# Designing a minibinder against HypB

The target is HypB, a bacterial protein that helps load nickel into hydrogenases. All structures and effects here are computed, with each effect drawn from a comparison of predicted interfaces rather than from measurement.

Target sequence: MKVVMAQKILQANEEIAEQNRKLLDRILTVNLISSPGAGKTTLLERTIASLKKDLAIGVIEGDISTTLDAERIAGQGVEVVQINTEGACHLDASLISKALQELDLSSLDLIFIENVGNLVCPAEFDLGEDYKVALLSVTEGSDKPAKYPLVFHEARAMVITKGDLLPYTDFDLKAVEEEIKAANPAAKFFVTSAKTGEGLEAWCLWLKEAMQRKRGLSAIG

Starting binder, 89 residues: GKFTEEEVEKQRQKIKKKLEENGVSYELFRSFLERFFNELLSVFPEDVKNIEYVVKPEKDPETGEPVVYVIIKFRFEGVELTMISRVVV

Predicted complex (target, then binder):
Amino acid sequence: MKVVMAQKILQANEEIAEQNRKLLDRILTVNLISSPGAGKTTLLERTIASLKKDLAIGVIEGDISTTLDAERIAGQGVEVVQINTEGACHLDASLISKALQELDLSSLDLIFIENVGNLVCPAEFDLGEDYKVALLSVTEGSDKPAKYPLVFHEARAMVITKGDLLPYTDFDLKAVEEEIKAANPAAKFFVTSAKTGEGLEAWCLWLKEAMQRKRGLSAIG
Amino acid sequence: GKFTEEEVEKQRQKIKKKLEENGVSYELFRSFLERFFNELLSVFPEDVKNIEYVVKPEKDPETGEPVVYVIIKFRFEGVELTMISRVVV
Repeated sequence: MKVVMAQKILQANEEIAEQNRKLLDRILTVNLISSPGAGKTTLLERTIASLKKDLAIGVIEGDISTTLDAERIAGQGVEVVQINTEGACHLDASLISKALQELDLSSLDLIFIENVGNLVCPAEFDLGEDYKVALLSVTEGSDKPAKYPLVFHEARAMVITKGDLLPYTDFDLKAVEEEIKAANPAAKFFVTSAKTGEGLEAWCLWLKEAMQRKRGLSAIG
Repeated sequence: GKFTEEEVEKQRQKIKKKLEENGVSYELFRSFLERFFNELLSVFPEDVKNIEYVVKPEKDPETGEPVVYVIIKFRFEGVELTMISRVVV
């Protein structure tokens, strides 16, 4: 019974996700998934600061844990919709659909979804986004991708955060990269530090190129 | 500009009344609303302006169940910000 009910919920979600996907035809939409404390908000802040010079950016925030996150994102001068999940460990396509109604989609090039800080639930839900991107901080340990394979092996890109700490830990970066590439050879792999700025240029360039590729296909019309 | 404790309470009564007009208890949205009041409005009282509350009873397109959306729209340091919560009723 529980398995049948879960399948029905995911099927209904997929129908709304497809509706969202049609609305987002010309907008690169990236779903950021991580555990709490992985540096998702900090990466997002640095990414927006770099990209907003060239791209109009919207942000959908899932379950902001403090007003500090709201201030940091609002201070970037981008459109922001915050969703309170009321205790849910994930966003669903209906919540995203509602948030999209509050954004000026005609003006946007790129939307980030900052998902709830959870490595399990968010991986199960299609929101209509182009890519799921998994974040893992050096401080969380090299064992997380094997423990949470749905999110880390299925993500289009993986971003290692707090890369400046690598020399001070036993985090096995090479083993993690080999594991991810073995599971998904097309996955992109980035090592970043918001503290030093290392790796951010490559990450931002990949996003710009992804947006351009999406619009190149849509521009045929 | 500033939101004193009394003025924050007036804001609570505004949304509470709007919820009651739609047959919805404030308690269903307590966590969401108190986060807005205590973690944003009270902390940044000079930075939050033009607060609008929207209450939308609807049917969930996925489940068909009655749901209520509460939407808070406001300006924060020159930027438009929207906060959304959904509860099944």

The binder's strand 3 pairs with a target strand, its Thr82 and Ile84 making backbone hydrogen bonds to target Val80, Gln82 and Asn84. Strands 1 and 2 face the target helix bearing Lys98 and Glu102, helix 2 lies near target Thr67 and Asn84, and a loop reaches target Ala12, Asn13 and Ile16. Below, residues belong to the binder unless marked as the target's.

## Strand 3 and its surroundings

In silico, Glu58→Arg + Val79→Ala + Glu80→Met + Met83→Leu should leave affinity about where it starts. The binder shifts pose: position 58 loses its salt bridge to target Lys98, Ala79 grazes that lysine, Met80 meets target Asn84 and Glu86, and Leu83 moves from target Gln82 to Val81 and Glu102. The starting design stays.

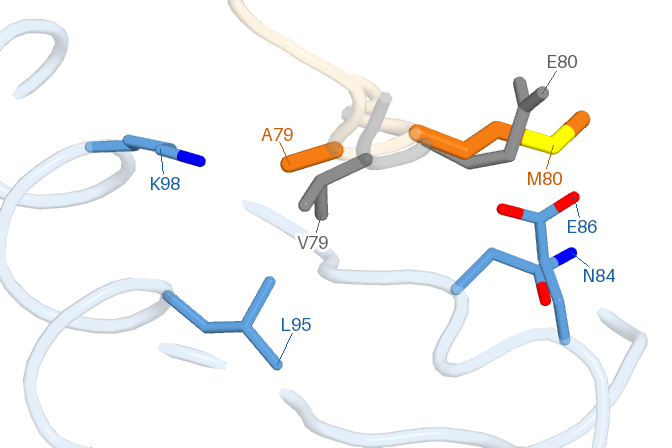
Glu80→Met and Val79→Ala near target Asn84, Glu86, Leu95 and Lys98, with the old binder laid onto the new pose, old side chains gray, new ones orange and target residues blue. These views use one predicted model apiece and draw its polar contacts as dashes; the discussion ignores those that don't recur across predictions.

Glu39→Tyr + Phe76→Leu + Ile84→Thr + Arg86→Glu is likely a major setback. No reliable complex emerges. Ile84 had nestled against target Val81, Lys98 and Ala99, and Arg86 had paired with target Asp92, so lost hydrophobic contact and charge repulsion are plausible, unseparated causes.

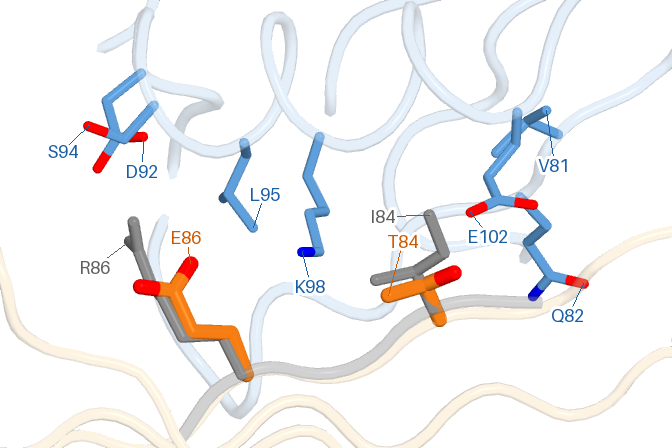
Ile84→Thr and Arg86→Glu laid onto the earlier pose, near target Val81, Asp92 and Lys98.

The Glu80→Arg variant is predicted to bind more tightly than the starting design. The glutamate only brushed target Val80. Arginine forms a salt bridge with target Glu79 and hydrogen bonds to the backbone of target Val80 and Glu102. A long, positive side chain seems better suited to this acidic neighbourhood, and this becomes the best design so far.

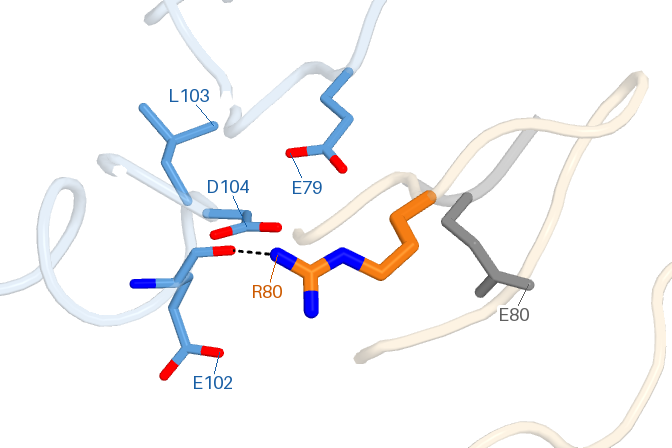
Glu80→Arg beside target Glu79, Glu102 and Asp104.

Carrying Arg35→Ala + Phe44→Met + Glu62→Asp + Val79→Ile, the binder is expected to bind far more weakly. It finds no dependable placement. Alanine cannot reproduce Arg35's bonds to target Ser65 and Glu86, but the other edits also alter contacting residues, so the cause is unresolved.

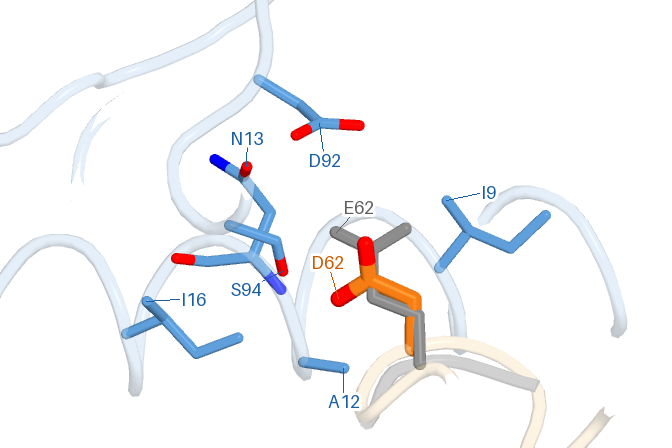
Glu62→Asp near target Ala12, Asn13 and Asp92.

## Helix 2

In silico, Ser31→Gly should not appreciably alter affinity. Serine only skims target Glu86 and glycine makes no lasting contact, suggesting that this side chain contributes little. Ser31 stays.

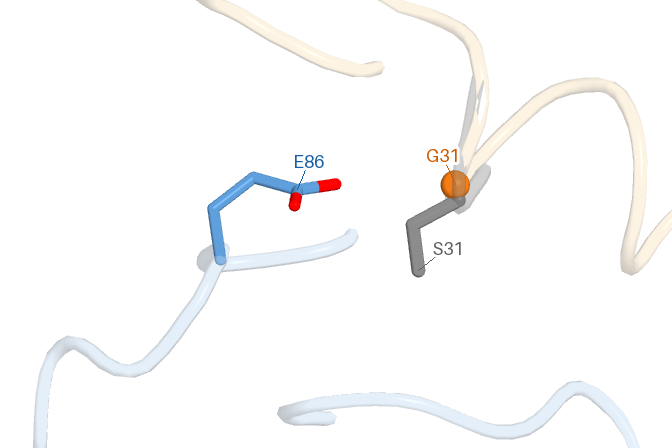
Ser31→Gly near target Glu86.

Phe32→Trp is likely a large step backward. Phenylalanine rested against target Asn84, whereas tryptophan lies against target Glu86 and hydrogen bonds to it. Phe76 and Val79 lose contact with target Ala74 and Gly77, respectively. The broad, rigid ring may unsettle the interface more than its new bond repays.

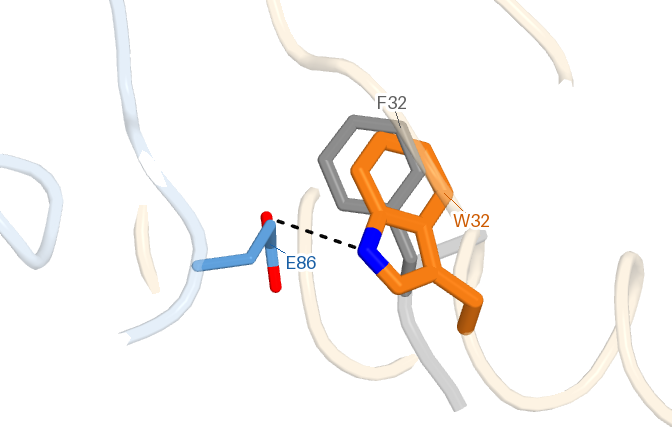
Phe32→Trp near target Glu86, with the old binder laid onto the new pose.

The Arg35→Glu + Arg86→Gln variant is predicted to bind less tightly than the best design so far. Salt bridges to target Glu86 and Asp92 disappear, although Gln86 still touches target Leu95. Removing positive charge opposite these acids probably accounts for the decline, with each edit's share unknown.

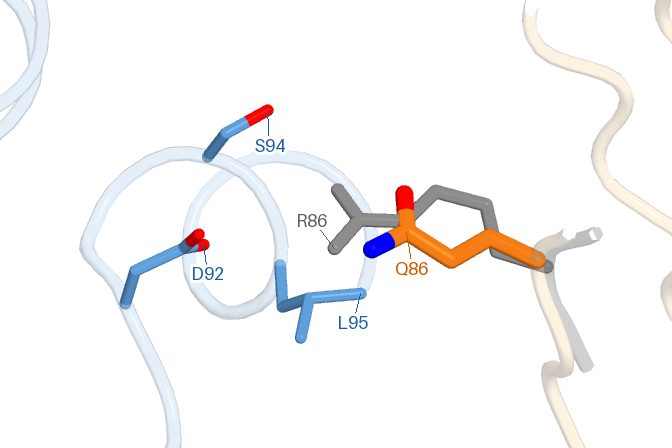
Arg86→Gln beside target Asp92, Ser94 and Leu95.

Carrying Phe32→Arg + Glu39→Arg + Glu77→Gln + Arg80→Met, the binder is essentially unchanged in modelled binding. Arg32 takes over from Arg35 in pairing with target Glu86, and Arg39 turns repulsion from target Glu71 into a salt bridge. Met80 keeps the backbone bond to target Val80 but gives up arginine's other contacts, while Gln77 remains peripheral. Gains and losses may cancel, and nothing is carried forward.

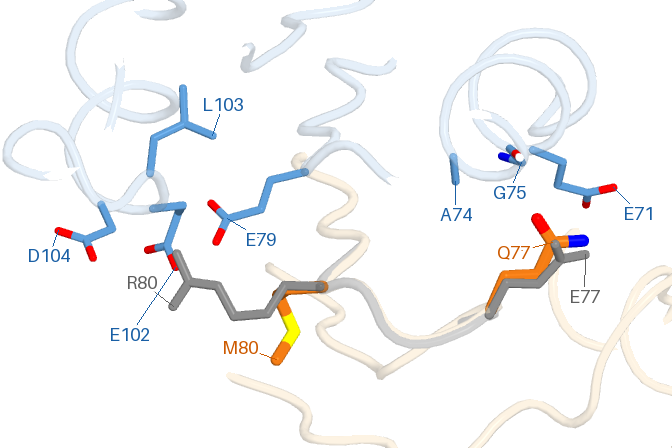
Arg80→Met and Glu77→Gln near target Gly75, Glu79 and Glu102.

## Around target Lys98 and Asp92

In silico, Glu58→Arg alone should lower affinity sharply. The salt bridge with target Lys98 becomes a close encounter between positive charges, the likely cause. The first design may have tolerated this edit because it sat differently.

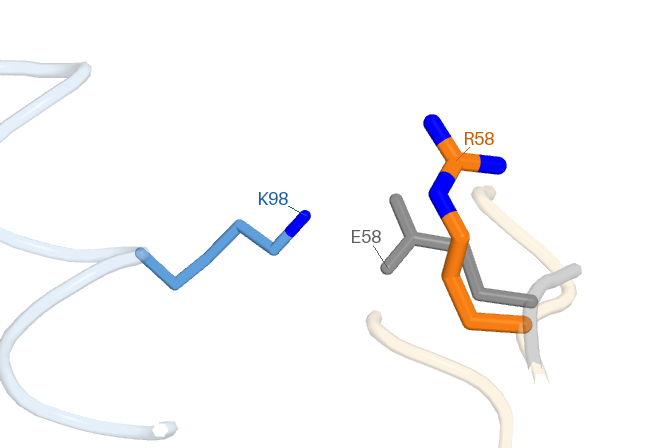
Glu58→Arg facing target Lys98.

Glu62→Lys is likely a wash. Lysine replaces repulsion from target Asp92 with a salt bridge and reaches target Ile9, but Arg35 loses its pairing with target Glu86 and Phe76 leaves target Ala74. Correcting the loop's charge brings no evident net gain, so Glu62 stays.

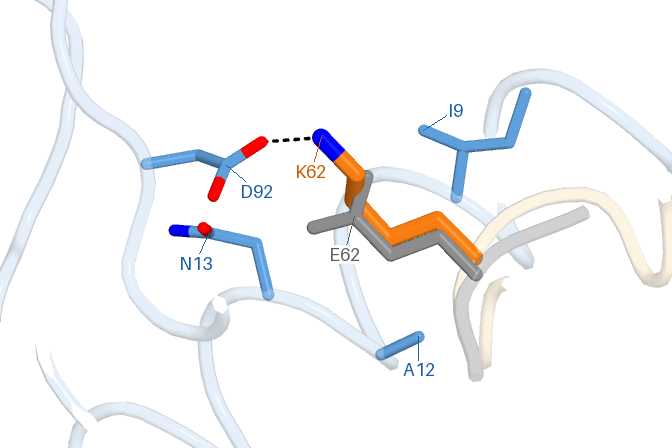
Glu62→Lys among target Ile9, Ala12, Asn13 and Asp92.

The Tyr69→Trp + Ile84→Tyr variant is predicted to bind far less tightly than the best design so far. Its position on the target is uncertain. Both original residues lay against target Lys98, and larger rings may overcrowd that space.

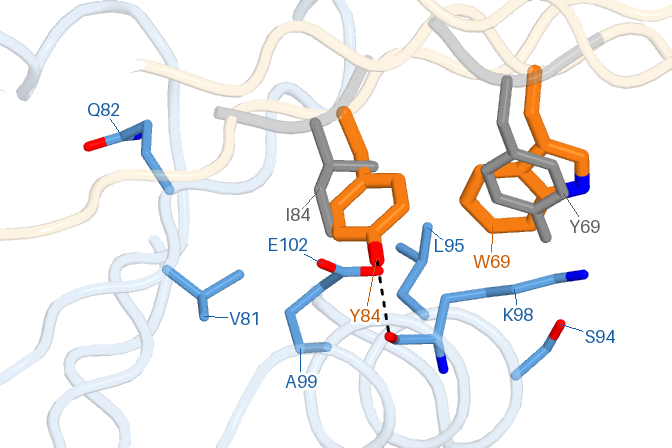
Ile84→Tyr and Tyr69→Trp around target Val81, Lys98 and Ala99.

## Along the strand pairing and its flanks

Carrying Tyr69→Leu + Ile71→Thr + Thr82→His + Met83→Ile, the binder is severely impaired in predicted binding. Leu69 still meets target Lys98, His82 preserves the strand pairing, Ile83 adds contact with target Gln82, and Thr71 loses only a faint touch on target Glu102. These contacts do not explain the drop.

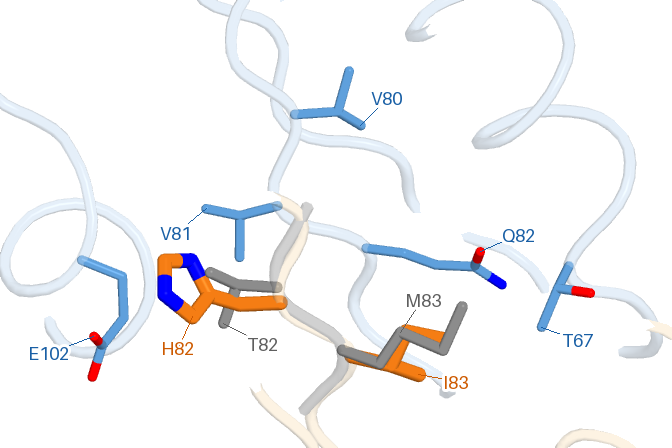
Thr82→His and Met83→Ile near target Thr67, Val81, Gln82 and Glu102.

In silico, Glu39→Tyr + Leu81→Arg should raise affinity. Tyrosine lies against target Glu71, removing a like-charge encounter, and Arg81 settles against target Ala70, which leucine only grazed. Both plausibly suit this acidic helix, though neither is tested alone. The gain comes despite Arg80 losing its salt bridge to target Glu79, and this becomes the best design so far.

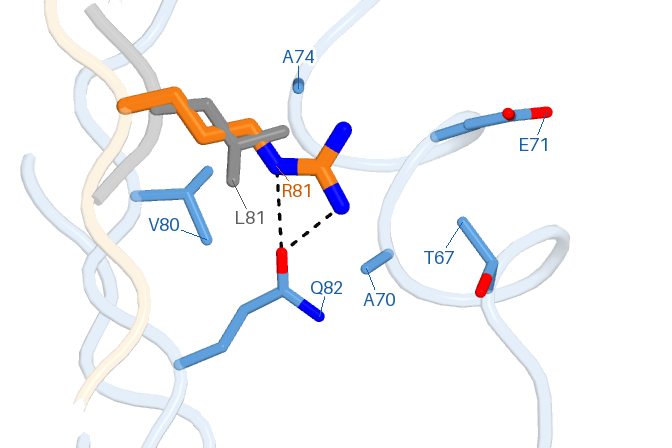
Leu81→Arg beside target Ala70, Glu71 and Ala74.

Glu62→Leu + Lys73→Arg + Thr82→Ala + Met83→Asp is likely an improvement. Leucine keeps the loop against target Ala12, Asn13 and Ile16 without repelling target Asp92. Arg73 retains the salt bridge to target Glu102, Ala82 maintains the strand pairing, and Asp83 mostly withdraws from target Gln82. A hydrophobic loop residue may help, but the credit cannot be divided. All four edits enter the best design so far.

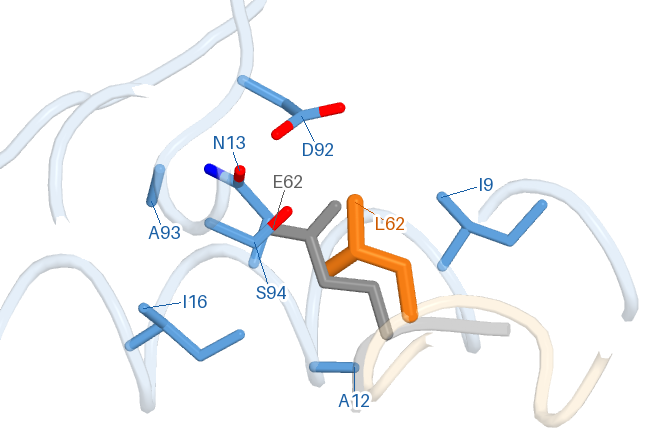
Glu62→Leu among target Ala12, Asn13, Ile16 and Asp92.

The Glu58→Arg + Arg80→Lys + Ala82→Ile + Ser85→Ala variant is predicted to bind much less tightly than the best design so far. No trustworthy arrangement appears. The charge reversal at 58, already harmful alone, is a suspect, and isoleucine might also crowd the paired strands.

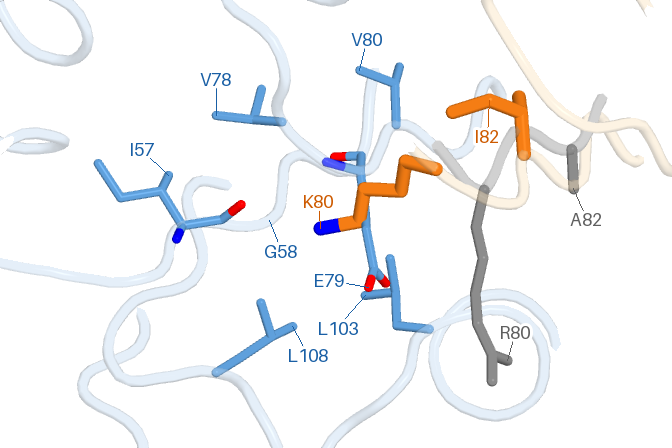
Arg80→Lys and Ala82→Ile laid onto the earlier pose, near target Val78, Glu79 and Val80.

Carrying Ser31→His + Tyr69→Glu + Arg80→Tyr + Ile84→Leu, the binder is expected to be greatly weakened in binding. Glu69 gains a salt bridge to target Lys98, Tyr80 trades contact with target Glu79 and Asp104 for a hydrogen bond to target Glu102, and His31 stays marginal. Leu84 keeps its backbone bonds but loses contact with target Val81, Lys98 and Ala99, hinting that shape matters here as well as hydrophobicity.

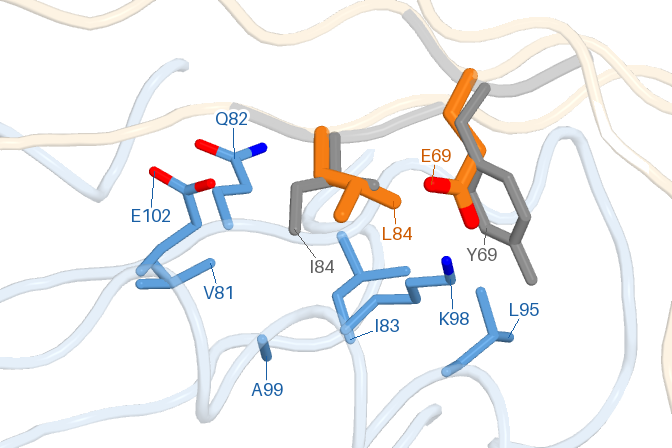
Ile84→Leu and Tyr69→Glu near target Val81, Lys98 and Ala99.

In silico, Ile71→Phe + Asp83→Gln should make little difference to affinity. Phenylalanine reaches target Lys98 as well as Glu102, and glutamine hydrogen bonds to target Gln82, while Arg86 loses a hydrogen bond to target Ser94. The added contacts bring no clear benefit, and neither edit is kept.

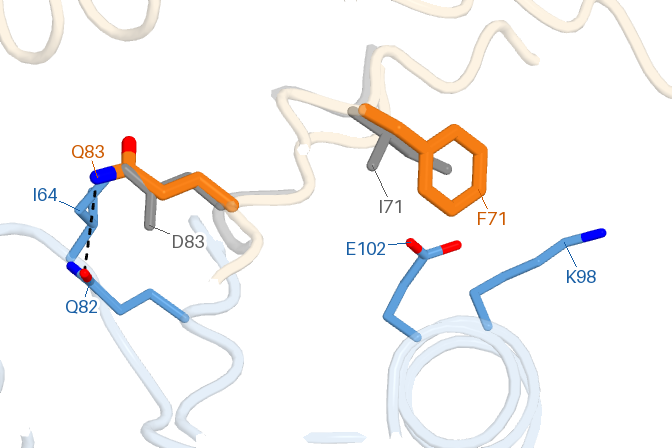
Ile71→Phe and Asp83→Gln near target Gln82, Lys98 and Glu102.

## The resulting interface

The best design overall carries Glu39→Tyr + Glu62→Leu + Lys73→Arg + Glu80→Arg + Leu81→Arg + Thr82→Ala + Met83→Asp. Its interface is modelled with confidence, and it is predicted to bind far better than the start.

Final sequence: GKFTEEEVEKQRQKIKKKLEENGVSYELFRSFLERFFNYLLSVFPEDVKNIEYVVKPEKDPLTGEPVVYVIIRFRFEGVRRADISRVVV

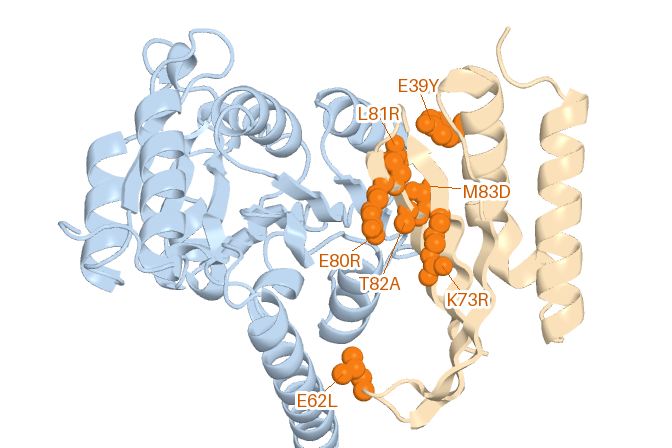
The whole final complex, with the target pale blue, the binder pale orange and side chains that differ from the start as orange spheres.

## What HypB wants from a binder

The predictions favor a strand that pairs through positions 80, 82 and 84 with target Val80, Gln82 and Asn84. Position 82 appears to suit a small side chain, and 84 an isoleucine against target Val81, Lys98 and Ala99. Every design replacing Ile84 or Tyr69 fares much worse in silico, though always with other edits present.

Around that strand, they favor complementary charge. Single edits support Glu58 opposite target Lys98, and arginine over glutamate at 80, beside target Glu79 and Asp104. With less direct support, arginines at 35, 73, 81 and 86 pair with target Glu86, Glu102, Glu71 and Asp92, respectively. Tyr39 covers target Thr67 and Glu71, and Leu62 rests against target Ala12, Asn13 and Ile16.

The predictions argue against positive charge facing target Lys98, tryptophan at 32, and stripping the arginines from both 35 and 86. Positions 31 and 83 seem more forgiving. An added salt bridge or hydrogen bond is no assurance of tighter predicted binding, especially when contacts elsewhere give way.